Designing a nanobody against a STAS/SEC14 domain protein

The target was a STAS/SEC14 domain-containing protein from Pseudomonadota, or possibly one domain of it: MGHTVFLSDCGRFVGCRVHEDVTIERARRFTEDTVAFGKARRITLFLYDVRGARNIETVFHNYRFANEDMARLNVNRAGSVAVVTDPDDHSHDFVETAVRNAGYDVRMFGDYDSAVCWLLTRQRPALGAQQ

The starting binder was a 124-residue nanobody: QVQLQESGGGLEQAGDSLRLSCAASGLPSSTYISGWFRQAPGKEREFVAYISSSGGSTYYTNSVKGRFTISRDNAKNTVYLQMNSLKPEDTAVYYCARARYGRLNRNLENVDYWGQGTQVTVSS

Modelled complex:
């Protein structure tokens, strides 16, 4: 498998571990699988772990992914997404910018634990959330 | 109101050690990633060290690996930079940073809070 979709131990977010370098076709597949898994469980928090996987796609294809594919794949604009990269991996920077500019709550992290911590603050904004 | 208070800067000789501290108030320490940056005269502010919100992950710019150690004490809401084997090239104003997200070594715009800076001067 090129990716593994899982429910977090706490049950509050869906994770996707990406095992191979990211092309637009692979991104469509792992996004679709991950979104479907979360939708089936009414989960709106997602973590994509792309450590060890570089984005090898062109700027144009990443732009189209952010502006066309995410909508086609029904990525929830009200949800939140954390992306975990290797600290020195620059290859995902453009797609983060493009996806955020397209109106999605997506943030990059250099470690898994900080990503989870942030994701868990995004849920339940109606109860006790002070920012 | 969030405030970051840096301390520990000063004048040192090459080869000496120095420990910087950054105490924070007005934010929960365990939900912020933290880092240290430095700015030498005439240069841009550059990344030095990163520590995850839990303290479980750290990474460093290449020129300080093996010499500098970042750590944190979330109970005291304080982040530290232990600087060993100081070199004249380490001379700079050192800034601590807190952020809710980001890698700090890629995009300075992700920093939510900066300290005021503390001068470190290393003479040969």

The site spanned the target's strand residues Arg107 to Phe109, neighboring loops carrying Pro87 and Asp111, and helical residues including Asp93, Asp113 and Ser114. The nanobody's CDR3 loop lay along the strand, with CDR2 beside target Asp111 and Ser114. Numbering is sequential along each chain, not by an antibody scheme. Every structure and binding effect here was computed rather than measured.

The first design was S54G/G56R/N107D. In CDR2, Ser54 only grazed target Asp113, while binder Gly56 and Asn107 had no lasting contacts. The variant was predicted to be a stronger binder and became the parent, the best design so far and the base for further substitutions. Arg56 formed a salt bridge with Asp113, and the backbones of binder Gly54 and Gly55 hydrogen-bonded to it. The new Asp107 made no steady contact. Surrounding the target's carboxylate probably helped, though no single substitution could be credited.

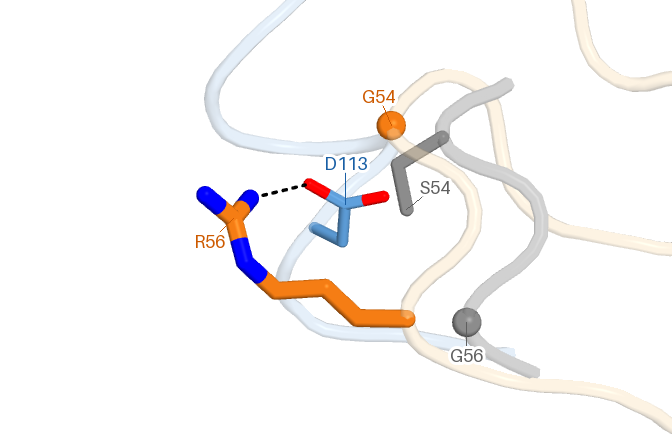
S54G/G56R beside target Asp113, with old side chains gray, new ones orange and target residues blue. Here and below, any dashes link polar atoms that lie close in one sampled model; the description keeps to bonds found in a majority of the models.

G54D replaced the glycine whose backbone bonded to target Asp113. The model suggested far lower affinity than the parent's and could not place the binder reliably. Adding a side chain may have disturbed the turn, with repulsion between the two aspartates making matters worse.

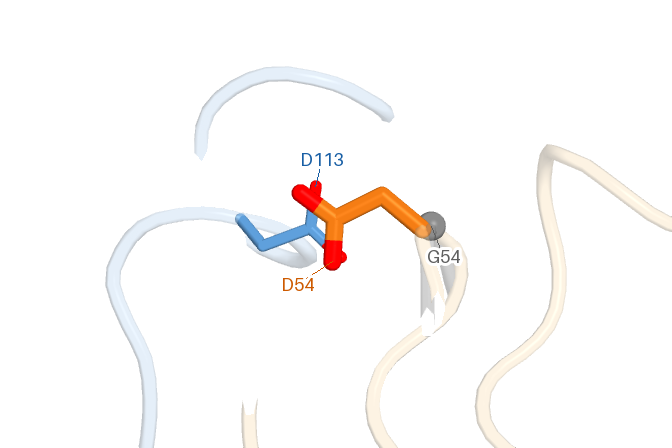
G54D overlaid on the parent's pose, beside target Asp113.

R103V removed a CDR3 arginine that lay against target Pro87, Met108, Phe109 and Gly110, bonded to the Asp89 backbone and paired with Asp93. It was predicted to strengthen binding and was carried forward. Valine kept the packing without the polar contacts, while binder Tyr50 and Arg106 gained hydrogen bonds to the backbones of target Gly110 and Asp89, respectively. A compact nonpolar side chain seemed to suit this largely hydrophobic patch, perhaps letting its neighbors settle.

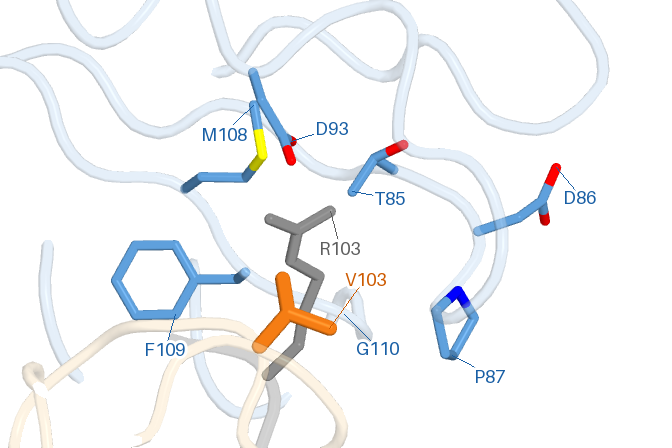
R103V among target Pro87, Asp93, Met108, Phe109 and Gly110.

Y50G/G102V changed the tyrosine bonded to target Gly110 and a glycine that paired backbone to backbone with target Met108. The modelled grip was far weaker than the parent's, and no dependable pose emerged. Losing the ring or crowding the strand could each have been responsible.

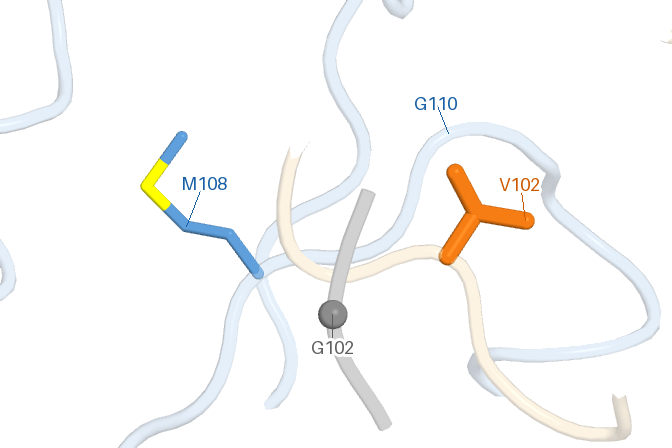
G102V beside target Met108 and Gly110.

S53L/Y59M/G102F altered Ser53, which touched target Ser114 and Cys117, Tyr59, which rested on target Pro87, and the same strand-pairing glycine. In silico, affinity fell sharply. The binder's position became uncertain, leaving the cause unclear, although phenylalanine was a bulky replacement for a glycine so near the target's backbone.

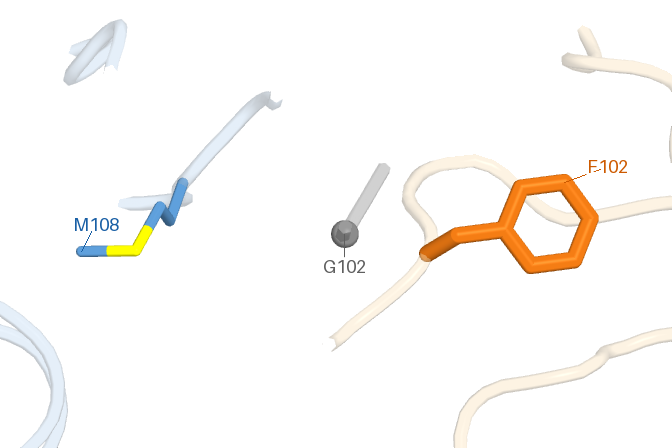
G102F overlaid on the parent's pose, beside target Met108.

G102V alone changed only the partner of target Met108. This variant was predicted to be a far weaker binder than the parent, again without a credible pose. The substitution was therefore sufficient for a large loss. Pairing the two backbones probably required an approach too close to leave room for a side chain.

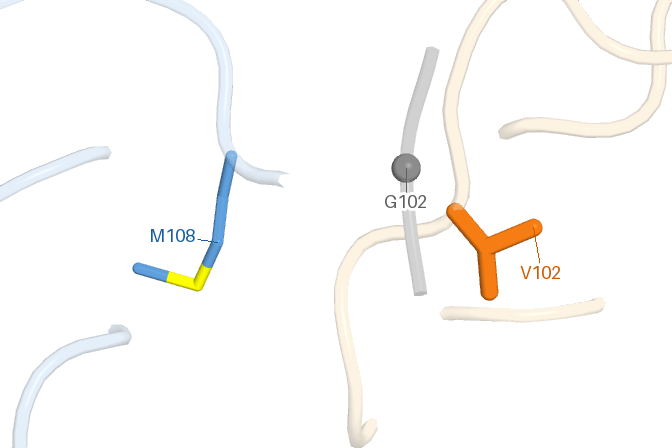
G102V overlaid on the parent's pose, next to target Met108.

S30E/L108Q changed a CDR1 serine that brushed target Cys117 and a CDR3 leucine with no persistent target contact. The model suggested higher affinity, and this design became the parent. Binder Glu30 still only brushed Cys117, and Gln108 found no steady partner, so the contacts did not explain the gain.

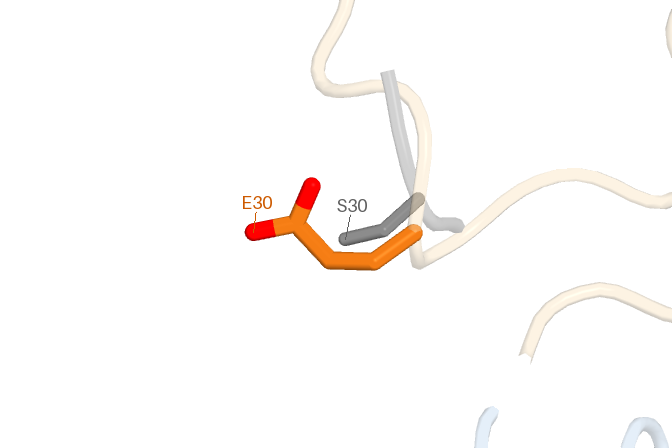
S30E, with no target residue near enough to draw.

R56G/N105V replaced the arginine paired with target Asp113 and an asparagine that lay against target Pro87 and hydrogen-bonded to its backbone. The combination was predicted to weaken binding. Gly56 scarcely reached Asp113, and Val105 kept the packing but lost the hydrogen bond. Either missing polar interaction could have accounted for the decline.

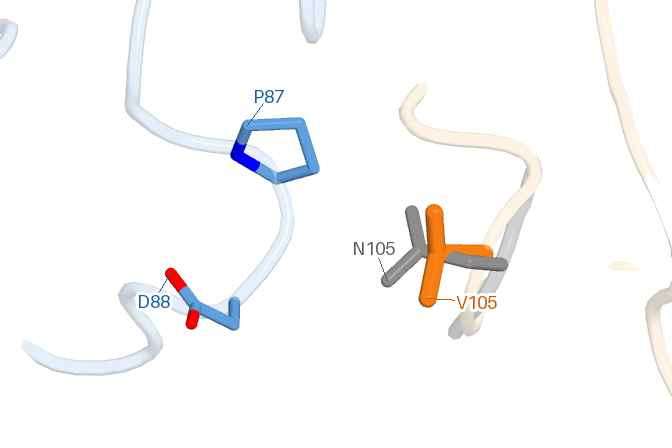
N105V beside target Pro87 and Asp88.

Y101W enlarged a CDR3 aromatic residue that hydrogen-bonded to target Arg107 and packed against Arg107, Phe109 and Trp118. The resulting binder was expected to grip about as firmly as the parent, which was retained. Tryptophan kept contact with Arg107 and Phe109 but lost the hydrogen bond and the Trp118 contact. An aromatic face apparently mattered more here than the tyrosine's hydrogen bond.

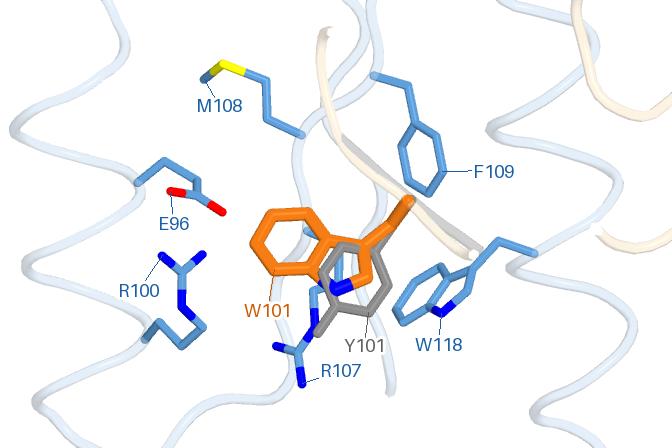
Y101W with target Arg107, Phe109, Trp118 and their neighbors.

G54A added a methyl group where the binder's backbone bonded to target Asp113. In silico, this lowered affinity. Ala54 lost steady contact with the target, binder Ser52 let go of Asp113, and Ser53 stopped packing against target Ser114. A new contact between binder Ile33 and target Phe109 did not compensate. Glycine can adopt backbone angles that other residues resist, and this turn probably relied on them.

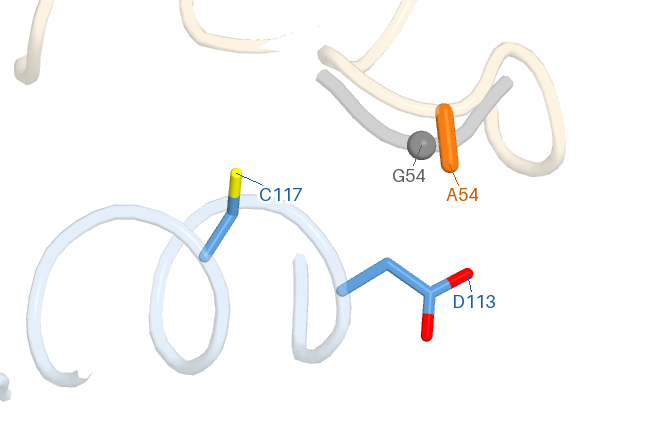
G54A beside target Asp113 and Cys117.

G54S/R56S/V103R changed two residues holding target Asp113, plus the valine on the hydrophobic patch. The variant was computed to be a weaker binder than the parent. Ser56 hydrogen-bonded to Asp113, but Ser54 hardly touched it and binder Ser52 lost it. Arg103 regained its salt bridge with target Asp93, while binder Tyr50 lost its bond to target Gly110. The restored salt bridge seemingly could not offset the losses across CDR2.

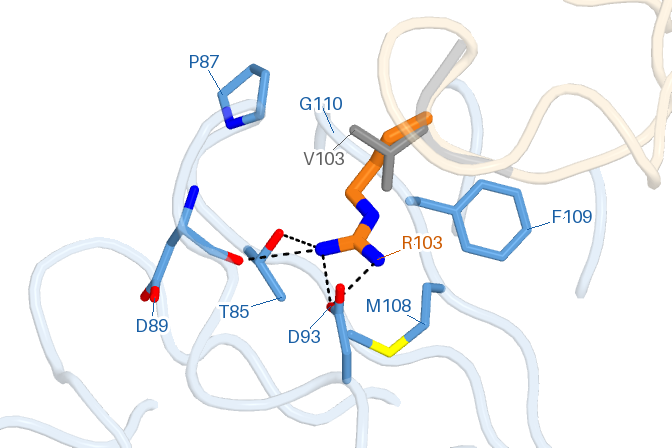
V103R among target Thr85, Asp89, Asp93, Met108 and Phe109.

E30T/S53I/Y101W altered the glutamate grazing target Cys117, the serine against target Ser114 and Cys117, and the tyrosine on target Arg107 and Phe109. The model left affinity about where it was, and the parent stayed. Thr30 had no lasting contact, while Ile53 kept the packing and the backbone bond to Ser114, losing only the side-chain bond. Trp101 lay against target Arg100, Arg107 and Phe109. The hydroxyl at binder position 53 thus looked dispensable.

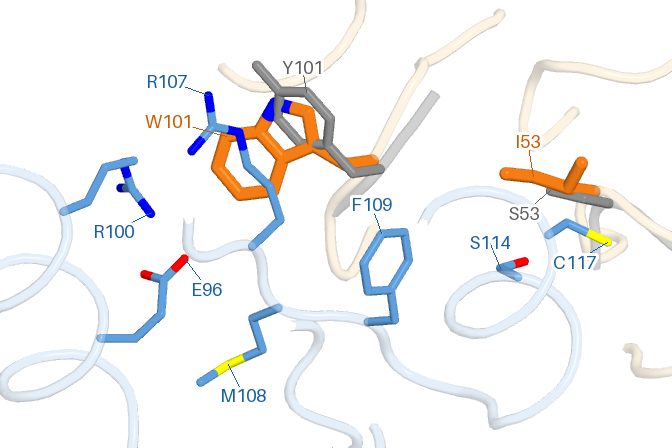
Y101W and S53I with target Arg100, Arg107, Phe109, Ser114 and Cys117.

G55R/S57P replaced a glycine whose backbone bonded to target Asp113 and a serine resting on target Asp111. It was predicted to weaken binding greatly. Pro57 still touched Asp111, but Arg55 found no steady partner, and binder Ser52 and Tyr50 lost their bonds to target Asp113 and Gly110. Removing a flexible glycine while adding a rigid proline plausibly reshaped the loop.

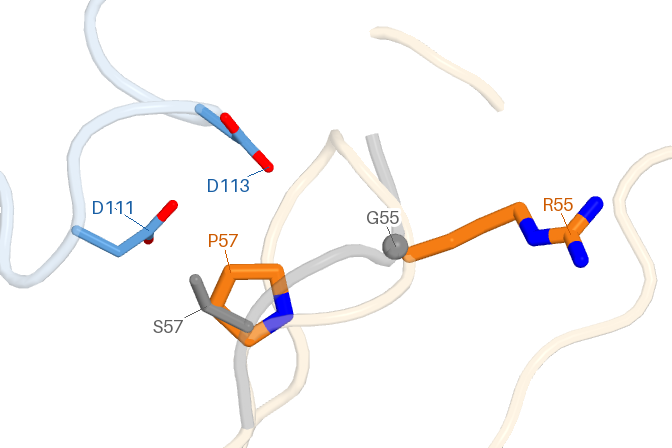
G55R/S57P beside target Asp111 and Asp113.

S52A/S57E changed the serine hydrogen-bonded to target Asp113 and the one touching target Asp111. The predicted grip was much looser than the parent's. Ala52 touched Asp111 instead of Asp113, and Glu57 brought its negative charge close to Asp111. Binder Tyr50, Gly54 and Gly55 all lost their hydrogen bonds to the target. The missing hydroxyl, charge repulsion or both may have undone the network.

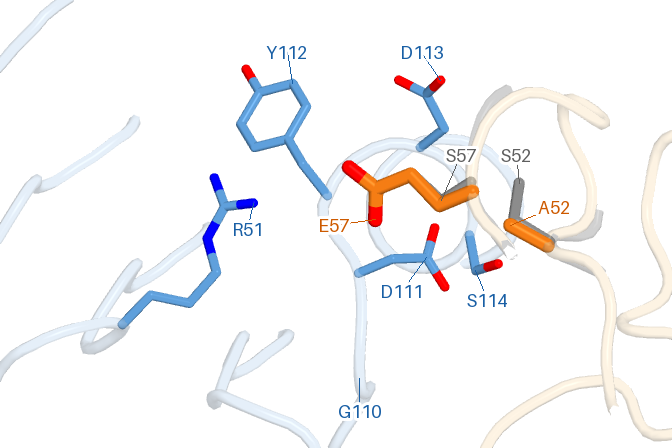
S52A/S57E with target Gly110, Asp111, Asp113 and their neighbors.

G102Q/R106L replaced the glycine paired with target Met108 and an arginine that bonded to the backbones of target Pro87 and Asp89, leaned on His90 and formed a salt bridge with Asp93. In silico, affinity dropped steeply, with no trustworthy pose. Crowding at position 102 may have been enough, though leucine also lacked the chemistry for arginine's polar contacts.

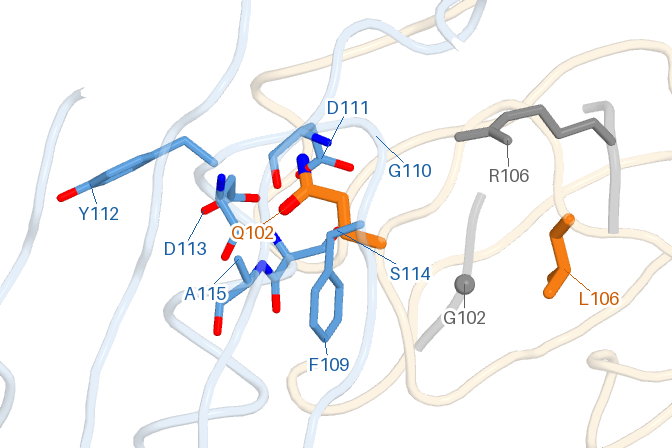
G102Q/R106L overlaid on the parent's pose, with target Phe109 through Ala115.

E30L/R56N/R106H changed the glutamate near target Cys117 and the arginines paired with target Asp113 and Asp93. This variant was predicted to be a much weaker binder, and its placement was unresolved. Asparagine and histidine are shorter than arginine and normally uncharged, so losing both salt bridges was a likely cause.

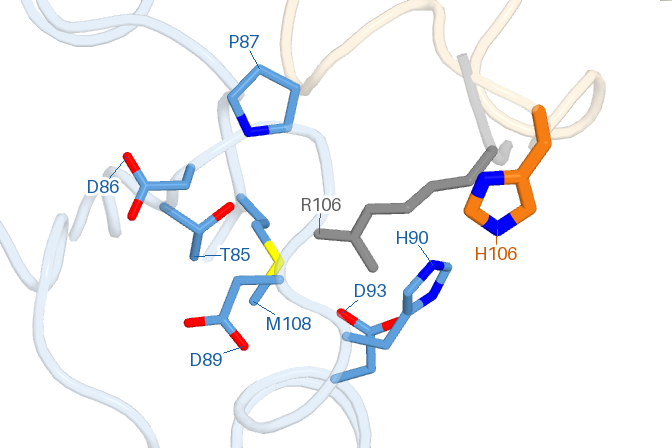
R106H overlaid on the parent's pose, near target Pro87, Asp89, His90 and Asp93.

Y50Q/V103W replaced the tyrosine bonded to target Gly110 and the valine on the adjoining patch. The model suggested far lower affinity. Gln50 only skimmed target Asp111. Trp103 touched the same residues as valine had, but binder Asn105 and Arg106 lost their bonds to target Pro87. The large ring may have pushed CDR3 away, although its effect could not be separated from the loss of Tyr50.

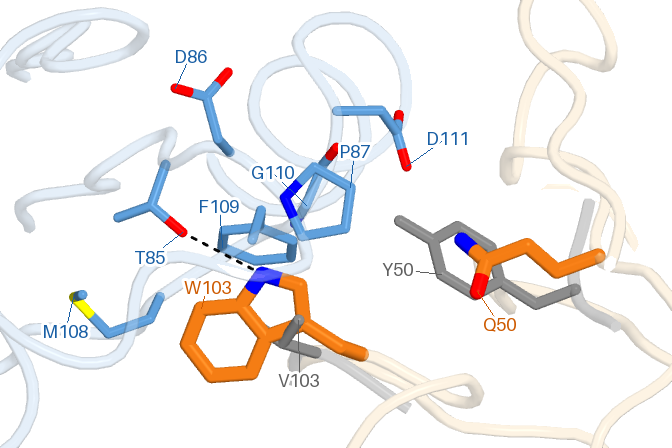
Y50Q/V103W with target Pro87, Met108, Phe109, Gly110 and Asp111.

The best design overall carried S30E/S54G/G56R/R103V/N107D/L108Q. It had a confidently modelled interface and was predicted to bind far better than the start: QVQLQESGGGLEQAGDSLRLSCAASGLPSETYISGWFRQAPGKEREFVAYISSGGRSTYYTNSVKGRFTISRDNAKNTVYLQMNSLKPEDTAVYYCARARYGVLNRDQENVDYWGQGTQVTVSS

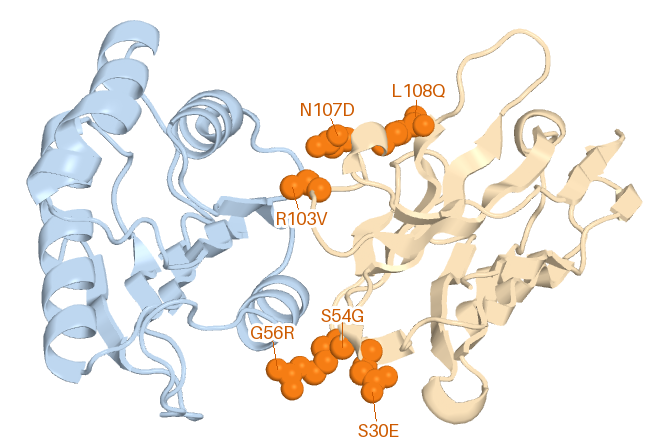
The final complex, with the target pale blue, the binder pale orange and side chains that differ from the start as orange spheres.

The predictions favored a CDR2 wrapped around target Asp113, with a hydrogen-bonding serine at 52, glycines at 54 and 55 offering their backbones, and a positively charged arginine at 56. Beside these, binder Tyr50 bonded to target Gly110, and a small neutral serine at 57 sat against target Asp111. Position 53 accepted serine or, alongside other substitutions, isoleucine.

In CDR3, they favored an aromatic residue at 101, glycine at 102 to pair with the target's strand, and a compact nonpolar valine at 103. Binder Asn105 and Arg106 supplied polar contacts to the target's stretch from Pro87 to Asp93. The clearest thing to avoid was a side chain at binder position 102 or 54. On the less direct evidence of combined substitutions, the predictions also disfavored an acid or proline at 57, a bulky ring at 103, and the loss of Tyr50, Ser52, Gly55, Arg56 or Arg106.